Researcher: The target is a protein adenylyltransferase, possibly just one domain of it, and the binder is an 84-residue minibinder. Here are the two chains we start from.
Target sequence: MITLEDARRVIREHFDELRKLYGVKDIEIFGSYARNEQRTDSDLDLLVEFEQPVGLLTISMLQVHLSELLGVEVDVVPKNSLRKELWDEVSREAVKV
Starting binder, our first template: MSFLRKLLSSAVIKVRKTDYTEEFTIKNGDFLFTIGYDSYKDEIKIKIERPDGEDEIPFKTSDYENLYALIKKAIRIIRKYIKR

Computed backbone of the complex, before any changes:
């Protein structure tokens, strides 16, 4: 099971690649990993800002790429797609990568 | 090291987006692989170009529980082409 710190380190190490391939501008971690409550089967929840709008293929390719890098299931939420009712909760717990 | 990481450490040649399509094109040796999503047909396809021709393999999303599963399958098919 990886930690919040492990996830941050690995993502930082590959950030230029993620930017080049997927147009990633910024990544934050939220959910169980950000609260240090993750279990072995927990998804790593990422809030991702993109340089330009992206579609489902780009989001899915990013999820697969990150899942293989980190060895855990990754769920990518585009920052502009976050539902309003979740803004305060996610913003409070989100951790910059 | 996973296959996807090895494949994507190659130069990504092109990312193309239109109103209805997104594509990722990857060069590996003499092979050119394109994974595309057509939101109008709700279909993923793999295009494989090589010196002696090309193949195109479509998948419907109705055959899989989500796009993530379809992309994993597309990657497995690409692996067969570059596996020795």
């Amino acid at each position: 099971m990886i930690t919040l710190e492990d996830a941050r380190r690995v993502i930082r190490e590959h950030f230029d690649e993620l930017r080049k391939l997927y147009g990633v501008k910024d990544i934050e971690i939220f959910g169980s990993y950000a609260r240090n409550e993750q279990r072995t089967d927990s998804d790593l929840d990422l809030l991702v800002e993109f340089e330009q709008p992206v579609g489902l293929l780009t989001i899915s390719m990013l999820q697969v790429h990150l899942s293989e890098l980190l060895g855990v299931e990754v769920d990518v939420v585009p920052k502009n797609s976050l539902r309003k009712e979740l803004w305060d909760e996610v913003s409070r717990e989100a951790v910059k990568v | 090291m996973s296959f996807l990481r090895k494949l994507l450490s190659s130069a990504v040649i092109k990312v193309r987006k239109t109103d209805y399509t997104e594509e990722f094109t990857i060069k590996n040796g003499d092979f050119l692989f394109t994974i595309g999503y057509d939101s109008y047909k709700d279909e993923i396809k793999i295009k494989i170009e090589r010196p002696d021709g090309e193949d195109e393999i479509p998948f419907k999303t109705s055959d899989y529980e989500n796009l993530y599963a379809l992309i994993k399958k597309a990657i497995r098919i690409i692996r067969k082409y570059i596996k020795r």
Where on the target does the binder sit?

Modeller: Mostly on helices. The site includes the target's His14, Glu17, Leu21 and Tyr22, then the stretch from Leu56 to Leu69, with the loop Pro53-Val54-Gly55 and the Glu73-Val74 edge beside it. It mixes greasy patches with acidic residues and exposed backbone. No binding has been measured: the structures and the outcomes alike come from a prediction model.

Researcher: Start with tyrosine in place of Asn28, on the binder's second strand. What does this trial predict for complex formation?

Modeller: Complex formation is predicted to be disfavoured, so the template stays. Asn28 has no steady contact with the target, and the tyrosine variant gives no reliable pose to read. The contacts don't explain the loss; a bulky ring may simply suit that spot poorly.

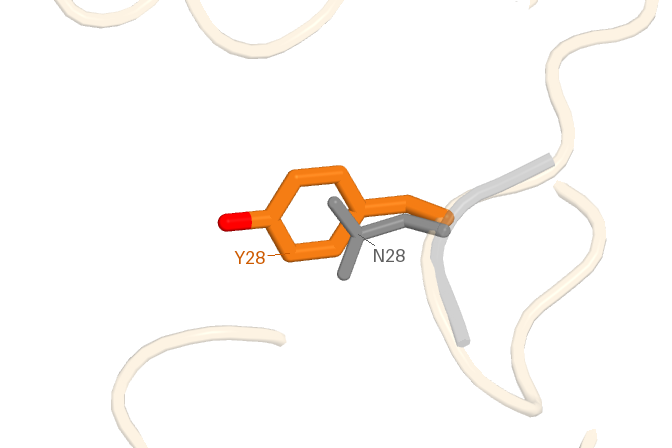
Tyrosine (orange) in place of binder Asn28 (gray), with no target residue close enough to be drawn. These views use one predicted model apiece and draw its polar contacts as dashes; the text follows the consensus of the predictions, so the two can differ.

Researcher: Next, asparagine in place of Glu22, on the same strand. What is the expected affinity change?

Modeller: A large decrease, and the template is kept. Glu22's side chain hydrogen-bonds to the target's backbone at Gly55, Leu56 and Leu57, and to Thr58. Asparagine is polar too, but shorter and uncharged, which probably costs it much of that network. Its own contacts can't be read with confidence.

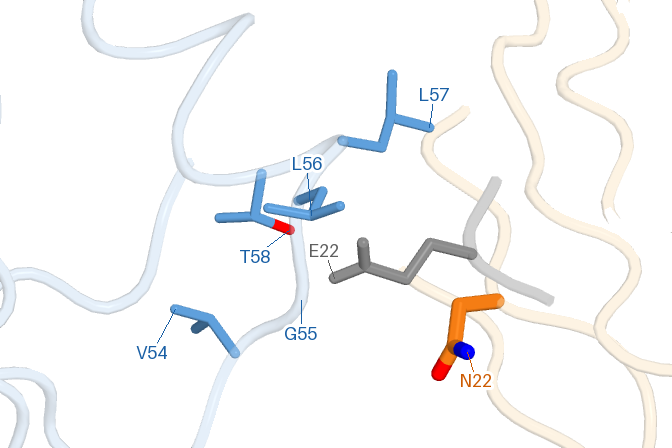
Asparagine in place of binder Glu22, laid onto the earlier design's pose, near the target's Val54, Gly55, Leu56, Leu57 and Thr58.

Researcher: Now a pair: glutamate in place of Leu8 on helix 1, and valine in place of Leu67 on helix 2. Does it weaken or strengthen binding?

Modeller: It weakens it, by prediction, and the template is unchanged. Leu8 packs against the target's His65, and Leu67 against Leu56 and Ser60. A charge replaces one greasy side chain and a smaller group the other, so lost packing is a fair inference. The trial can't divide the blame.

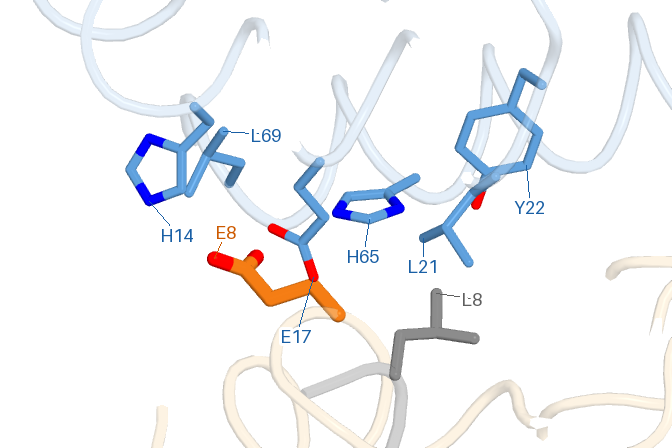
Glutamate in place of binder Leu8, near the target's His14, Glu17, Leu21, Tyr22, His65 and Leu69.

Researcher: Take lysine in place of Val12, on strand 1. Does it improve complementarity at the interface?

Modeller: No, binding is predicted to worsen, and the template stands. Val12 makes no steady contact with the target, so the interface doesn't account for the result. Putting a charge where a greasy residue sat may disturb the binder itself, but that is a guess.

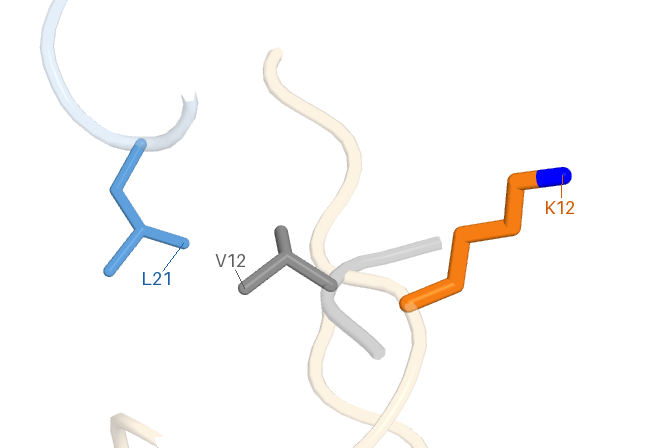
Lysine in place of binder Val12, with the target's Leu21.

Researcher: And arginine in place of Glu23, next door to Glu22? Does it strengthen the binder's hold?

Modeller: No, the modelled hold gets weaker, so the template remains. Glu23 only grazes the target's Leu57, too little to explain the drop. The replacement reverses a charge right beside Glu22, which may matter, though no dependable pose shows how.

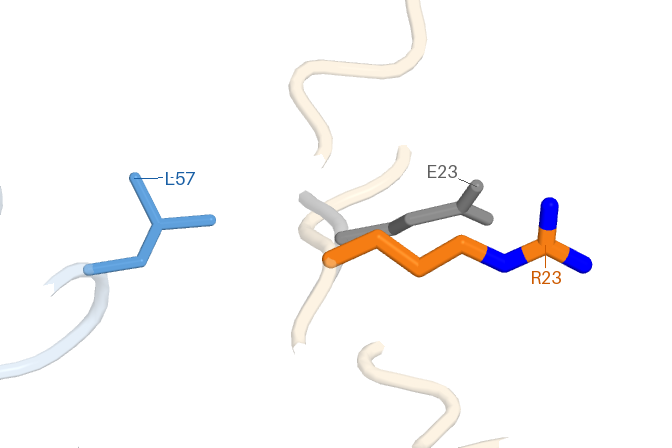
Arginine in place of binder Glu23, with the target's Leu57.

Researcher: Try tryptophan in place of Phe24, on strand 2. What is the prediction for complex formation?

Modeller: Complex formation is predicted to be essentially unaffected, and the template stays. Phe24 packs on the target's Tyr22, Leu57, Thr58 and Met61. Tryptophan keeps all four and adds a hydrogen bond to Thr58, while Lys17 loses its bond to the backbone of Pro53. One large aromatic ring apparently does the job of another.

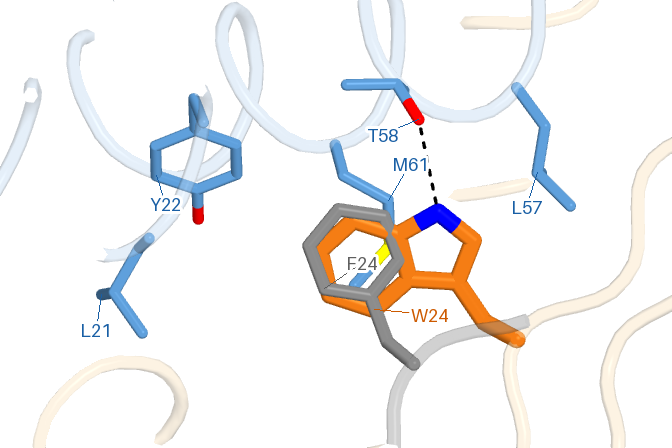
Tryptophan in place of binder Phe24, with the target's Leu21, Tyr22, Leu57, Thr58 and Met61.

Researcher: Another pair: leucine in place of Phe3 on helix 1, with valine in place of Ile71 on helix 2. What affinity change is expected?

Modeller: A decrease, so neither is carried forward. Phe3 merely brushes the target's Glu68, whereas Ile71 packs on Leu57, Ser60 and Met61. Valine is smaller than isoleucine and may fill that patch less well, but the two replacements come together and the variant's contacts are uncertain.

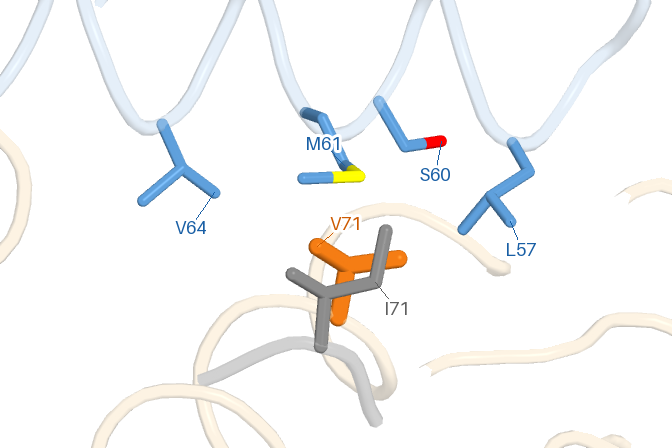
Valine in place of binder Ile71, with the target's Leu57, Ser60, Met61 and Val64.

Researcher: Leucine in place of Lys17 on strand 1, plus lysine in place of Tyr68 on helix 2. Weaker or stronger?

Modeller: Stronger, by prediction, and both enter the new template. Leu17 loses the hydrogen bond that Lys17 made to the backbone of Pro53. Tyr68 packed on the target's Gln63 and Val64 and hydrogen-bonded to Ser67 and Glu73. Lys68 keeps the packing, forms salt bridges with Glu73 and Asp75, and bonds to the backbone of Val74. A positive charge beside two acids is a plausible reason, though the pair isn't separated here.

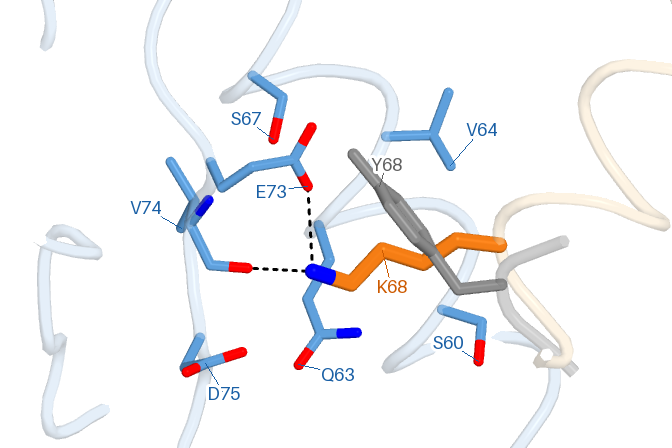
Lysine in place of binder Tyr68, with the target's Ser60, Gln63, Val64, Ser67, Glu73, Val74 and Asp75.

Researcher: On that template, tyrosine in place of Glu22 and serine in place of Ile71. Does complementarity improve?

Modeller: No, binding is predicted to become far worse, and the template holds. Glu22 still bonds to the target's backbone at Gly55, Leu57 and Thr58, and to Thr58's side chain. Ile71 packs on Leu57, Ser60, Met61 and Val64. Tyrosine lacks the carboxylate and serine lacks the greasy bulk, so both may contribute; the trial can't say how much each does.

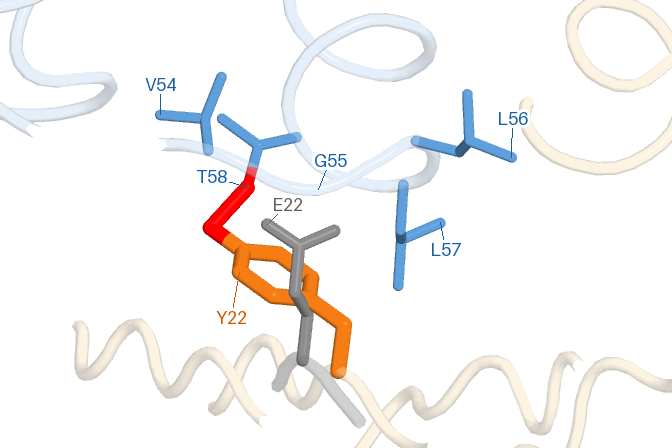
Tyrosine in place of binder Glu22, with the target's Val54, Gly55, Leu56, Leu57 and Thr58.

Researcher: Then phenylalanine in place of Leu8 and alanine in place of Glu22. Does the binder hold on better?

Modeller: No, the predicted hold is much weaker, and the template is retained. Leu8 now packs on the target's Leu21, and phenylalanine there is at least still greasy. Alanine has no polar group to replace Glu22's hydrogen bonds, a likely part of the loss, but the two effects are mixed.

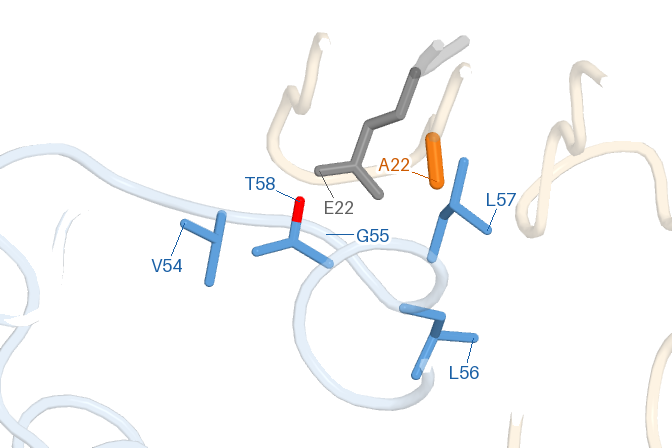
Alanine in place of binder Glu22, laid onto the earlier design's pose, near the target's Val54, Gly55, Leu56, Leu57 and Thr58.

Researcher: Four at once: threonine in place of Leu4 and serine in place of Arg5, both on helix 1, then arginine in place of Tyr64 and valine in place of Ile82, both in loops. What happens to complex formation?

Modeller: It is predicted to be favoured, and all four join the template. Yet the contacts point the other way. Thr4 keeps the target's Glu68 but drops Val64 and His65. Ser5 gives up Arg5's hydrogen bond to His14 and salt bridge with Glu17, though the binder's Ser9 now hydrogen-bonds to Glu17. Positions 64 and 82 touch nothing steadily before or after. The gain is unexplained, and no single replacement can claim it.

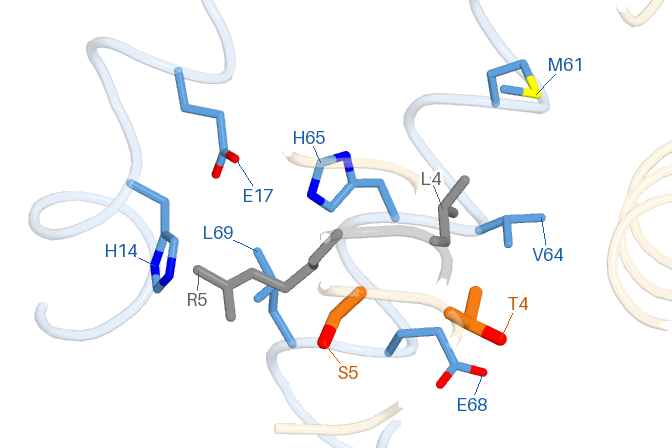
Serine in place of binder Arg5 and threonine in place of binder Leu4, with the target's His14, Glu17, Met61, Val64, His65, Glu68 and Leu69.

Researcher: Arginine in place of Ala11, in a loop, with leucine in place of Lys68. What is the expected affinity change?

Modeller: A decrease, so the template doesn't move. Ala11 just skims the target's Leu21, and Arg11 has no steady contact. Leu68 still packs on Val64 but loses Gln63, the salt bridge with Glu73 and the bond to Val74's backbone. Losing a positive charge beside an acid fits the result, with the caveat that Arg11 came along.

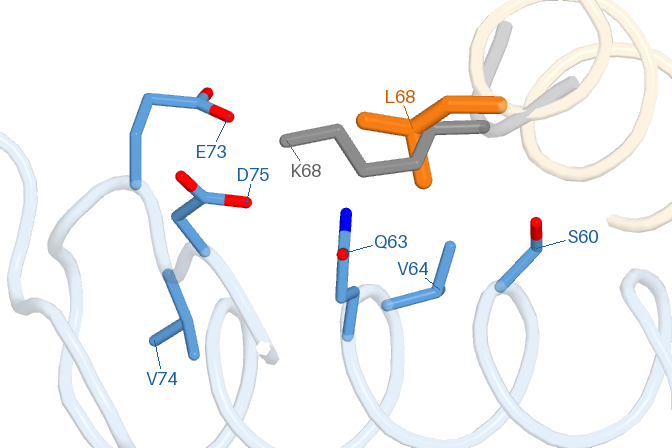
Leucine in place of binder Lys68, with the target's Ser60, Gln63, Val64, Glu73, Val74 and Asp75.

Researcher: Valine in place of Ile13 on strand 1, and leucine in place of Ile46 on strand 4. Does that weaken or strengthen binding?

Modeller: It strengthens it, in the model's estimate, and both are carried forward. Ile13 packs on the target's Leu21, and the smaller Val13 loses that contact. Residue 46 has no steady contact either way. Nothing at the interface explains the gain.

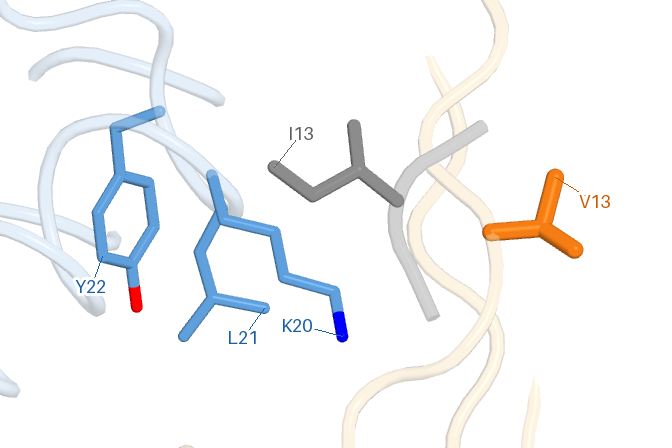
Valine in place of binder Ile13, with the target's Lys20, Leu21 and Tyr22.

Researcher: Valine in place of Glu54, on strand 5. Better complementarity?

Modeller: No, predicted binding is about the same, and the template stays put. Neither side chain has a steady contact with the target, which fits a neutral result.

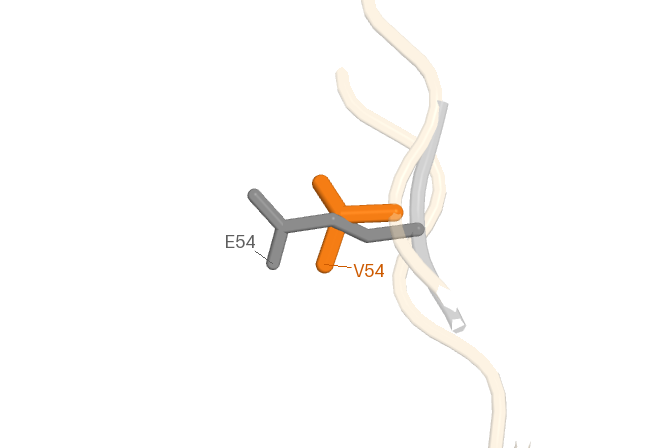
Valine in place of binder Glu54, with no target residue close enough to be drawn.

Researcher: Leucine in place of Glu22, this time alone. Does it tighten the hold?

Modeller: No, the hold is predicted to be far weaker, and the template is kept. Leucine is similar in size but can't make hydrogen bonds through its side chain. That suggests the target's backbone at Gly55, Leu57 and Thr58 wants a polar partner, not just a filled space.

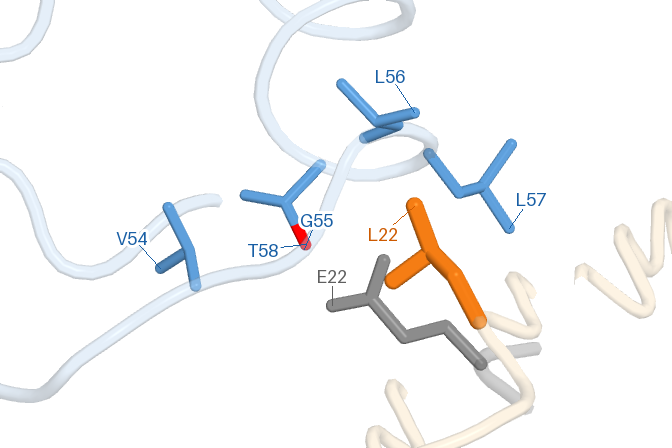
Leucine in place of binder Glu22, laid onto the earlier design's pose, near the target's Val54, Gly55, Leu56, Leu57 and Thr58.

Researcher: Phenylalanine in place of Tyr37 on strand 3, with lysine in place of Ile71. What is predicted for the complex?

Modeller: Formation is predicted to be strongly disfavoured, and the template survives. Tyr37 packs on the target's Leu56 and Leu57, and phenylalanine would remain aromatic. Lysine puts a charge where Ile71 packs among Leu57, Ser60, Met61 and Val64, which is the likelier problem, but the pair leaves that unproven.

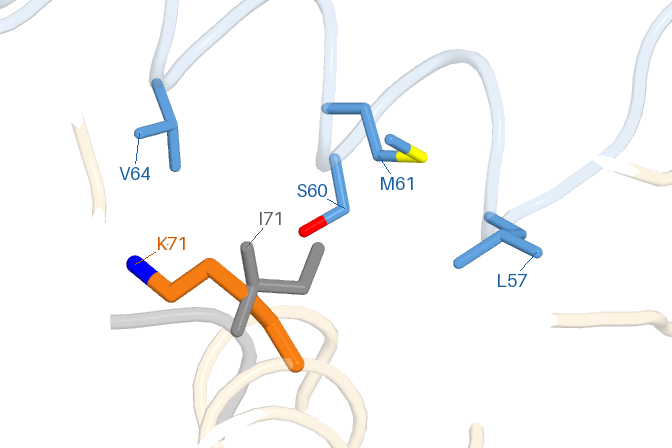
Lysine in place of binder Ile71, with the target's Leu57, Ser60, Met61 and Val64.

Researcher: Arginine in place of Lys68. Any expected change in affinity?

Modeller: None to speak of, so Lys68 stays in the template. Lysine packs on the target's Val64 and pairs with Glu73. Arginine does both, and also reaches Gln63, Asp75 and the backbone of Val74. The shared positive charge probably matters more than the extra contacts, which bring no predicted gain.

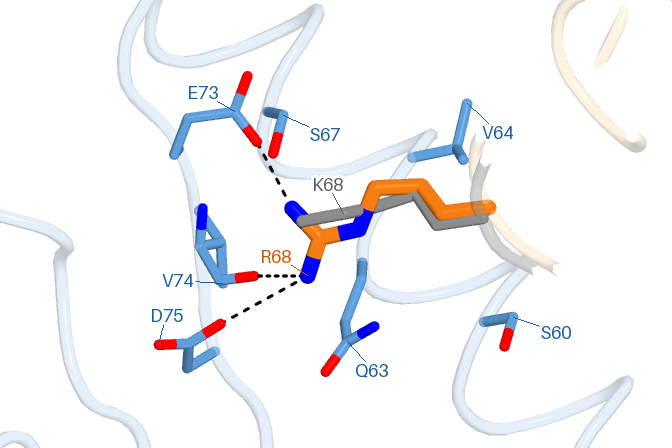
Arginine in place of binder Lys68, with the target's Ser60, Gln63, Val64, Ser67, Glu73, Val74 and Asp75.

Researcher: Arginine in place of Lys14 and leucine in place of Arg16, both on strand 1. Weaker or stronger?

Modeller: Much weaker, by prediction, and the template is untouched. Lys14 lies lightly against the target's Leu21, Tyr22, Val54 and Thr58, and Arg16 against Pro53, Val54 and Gly55. The first replacement keeps its charge and the second loses it, so position 16 is the easier suspect. Such light contacts hardly explain so large a drop.

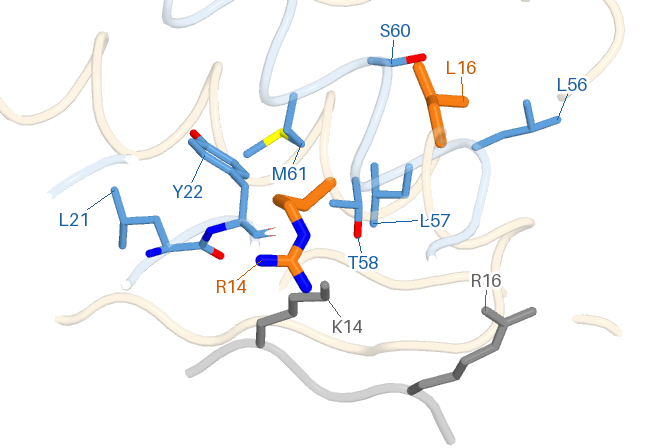
Arginine in place of binder Lys14 and leucine in place of binder Arg16, laid onto the earlier design's pose, near the target's Leu21, Tyr22, Leu56, Leu57, Thr58, Ser60 and Met61.

Researcher: Leucine in place of Ile44, on strand 4. Does complementarity improve?

Modeller: Yes, binding is predicted to improve, and Leu44 enters the template. Ile44 has no steady contact, while Leu44 just reaches the target's Leu57. A little greasy contact may help, but it is thin evidence for the gain.

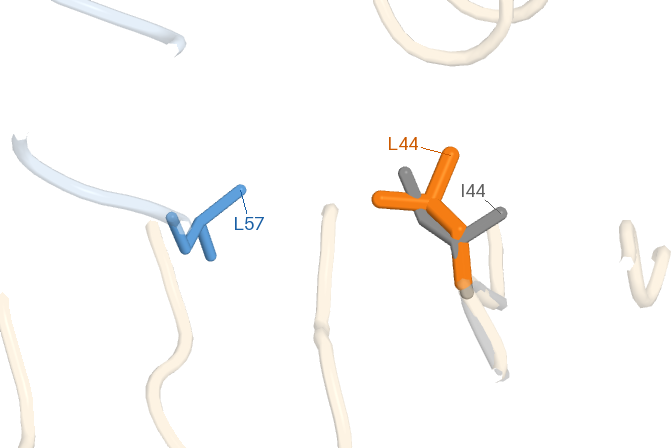
Leucine in place of binder Ile44, with the target's Leu57.

Researcher: So which design finishes best?

Modeller: This last template, with Leu44 added to the earlier accepted replacements. It is predicted to bind far better than the starting design, with a confident modelled interface.
Final binder: MSFTSKLLSSAVVKVRLTDYTEEFTIKNGDFLFTIGYDSYKDELKLKIERPDGEDEIPFKTSDRENLKALIKKAIRIIRKYVKR

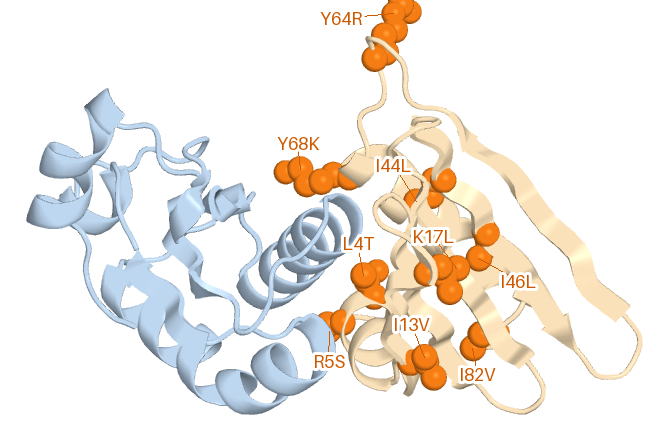
The whole final complex, target pale blue and binder pale orange, with side chains that differ from the start as orange spheres.

Researcher: What does this target want from a binder?

Modeller: Above all, the predictions favor glutamate at position 22, facing the backbone around the target's Gly55 to Thr58. Asparagine or leucine alone is far worse there, and so are the pairs containing tyrosine or alanine. Position 24 wants a large aromatic: phenylalanine and tryptophan score alike. Position 68 suits a positive charge near Glu73, with lysine and arginine equivalent; leucine fares worse, though in a pair.

Position 71 seems to want isoleucine against Leu57, Ser60, Met61 and Val64. Valine, serine and lysine all appear in losing pairs, so that lesson is softer. Leu8, Tyr37 and Leu67 also pack on the target, and are best kept for the same tentative reason. Lys72 pairs with Glu73 in the final model but is never tested.

On helix 1, small polar residues at 4 and 5 are compatible with a better design, though their own effects are unknown. Avoid swapping Glu22 for something merely similar in size, or stripping the charge from 68. And don't treat residues off the interface as free: replacing Asn28, Val12 or Glu23 is predicted to hurt, while replacing Glu54 isn't, and contacts alone don't foretell which.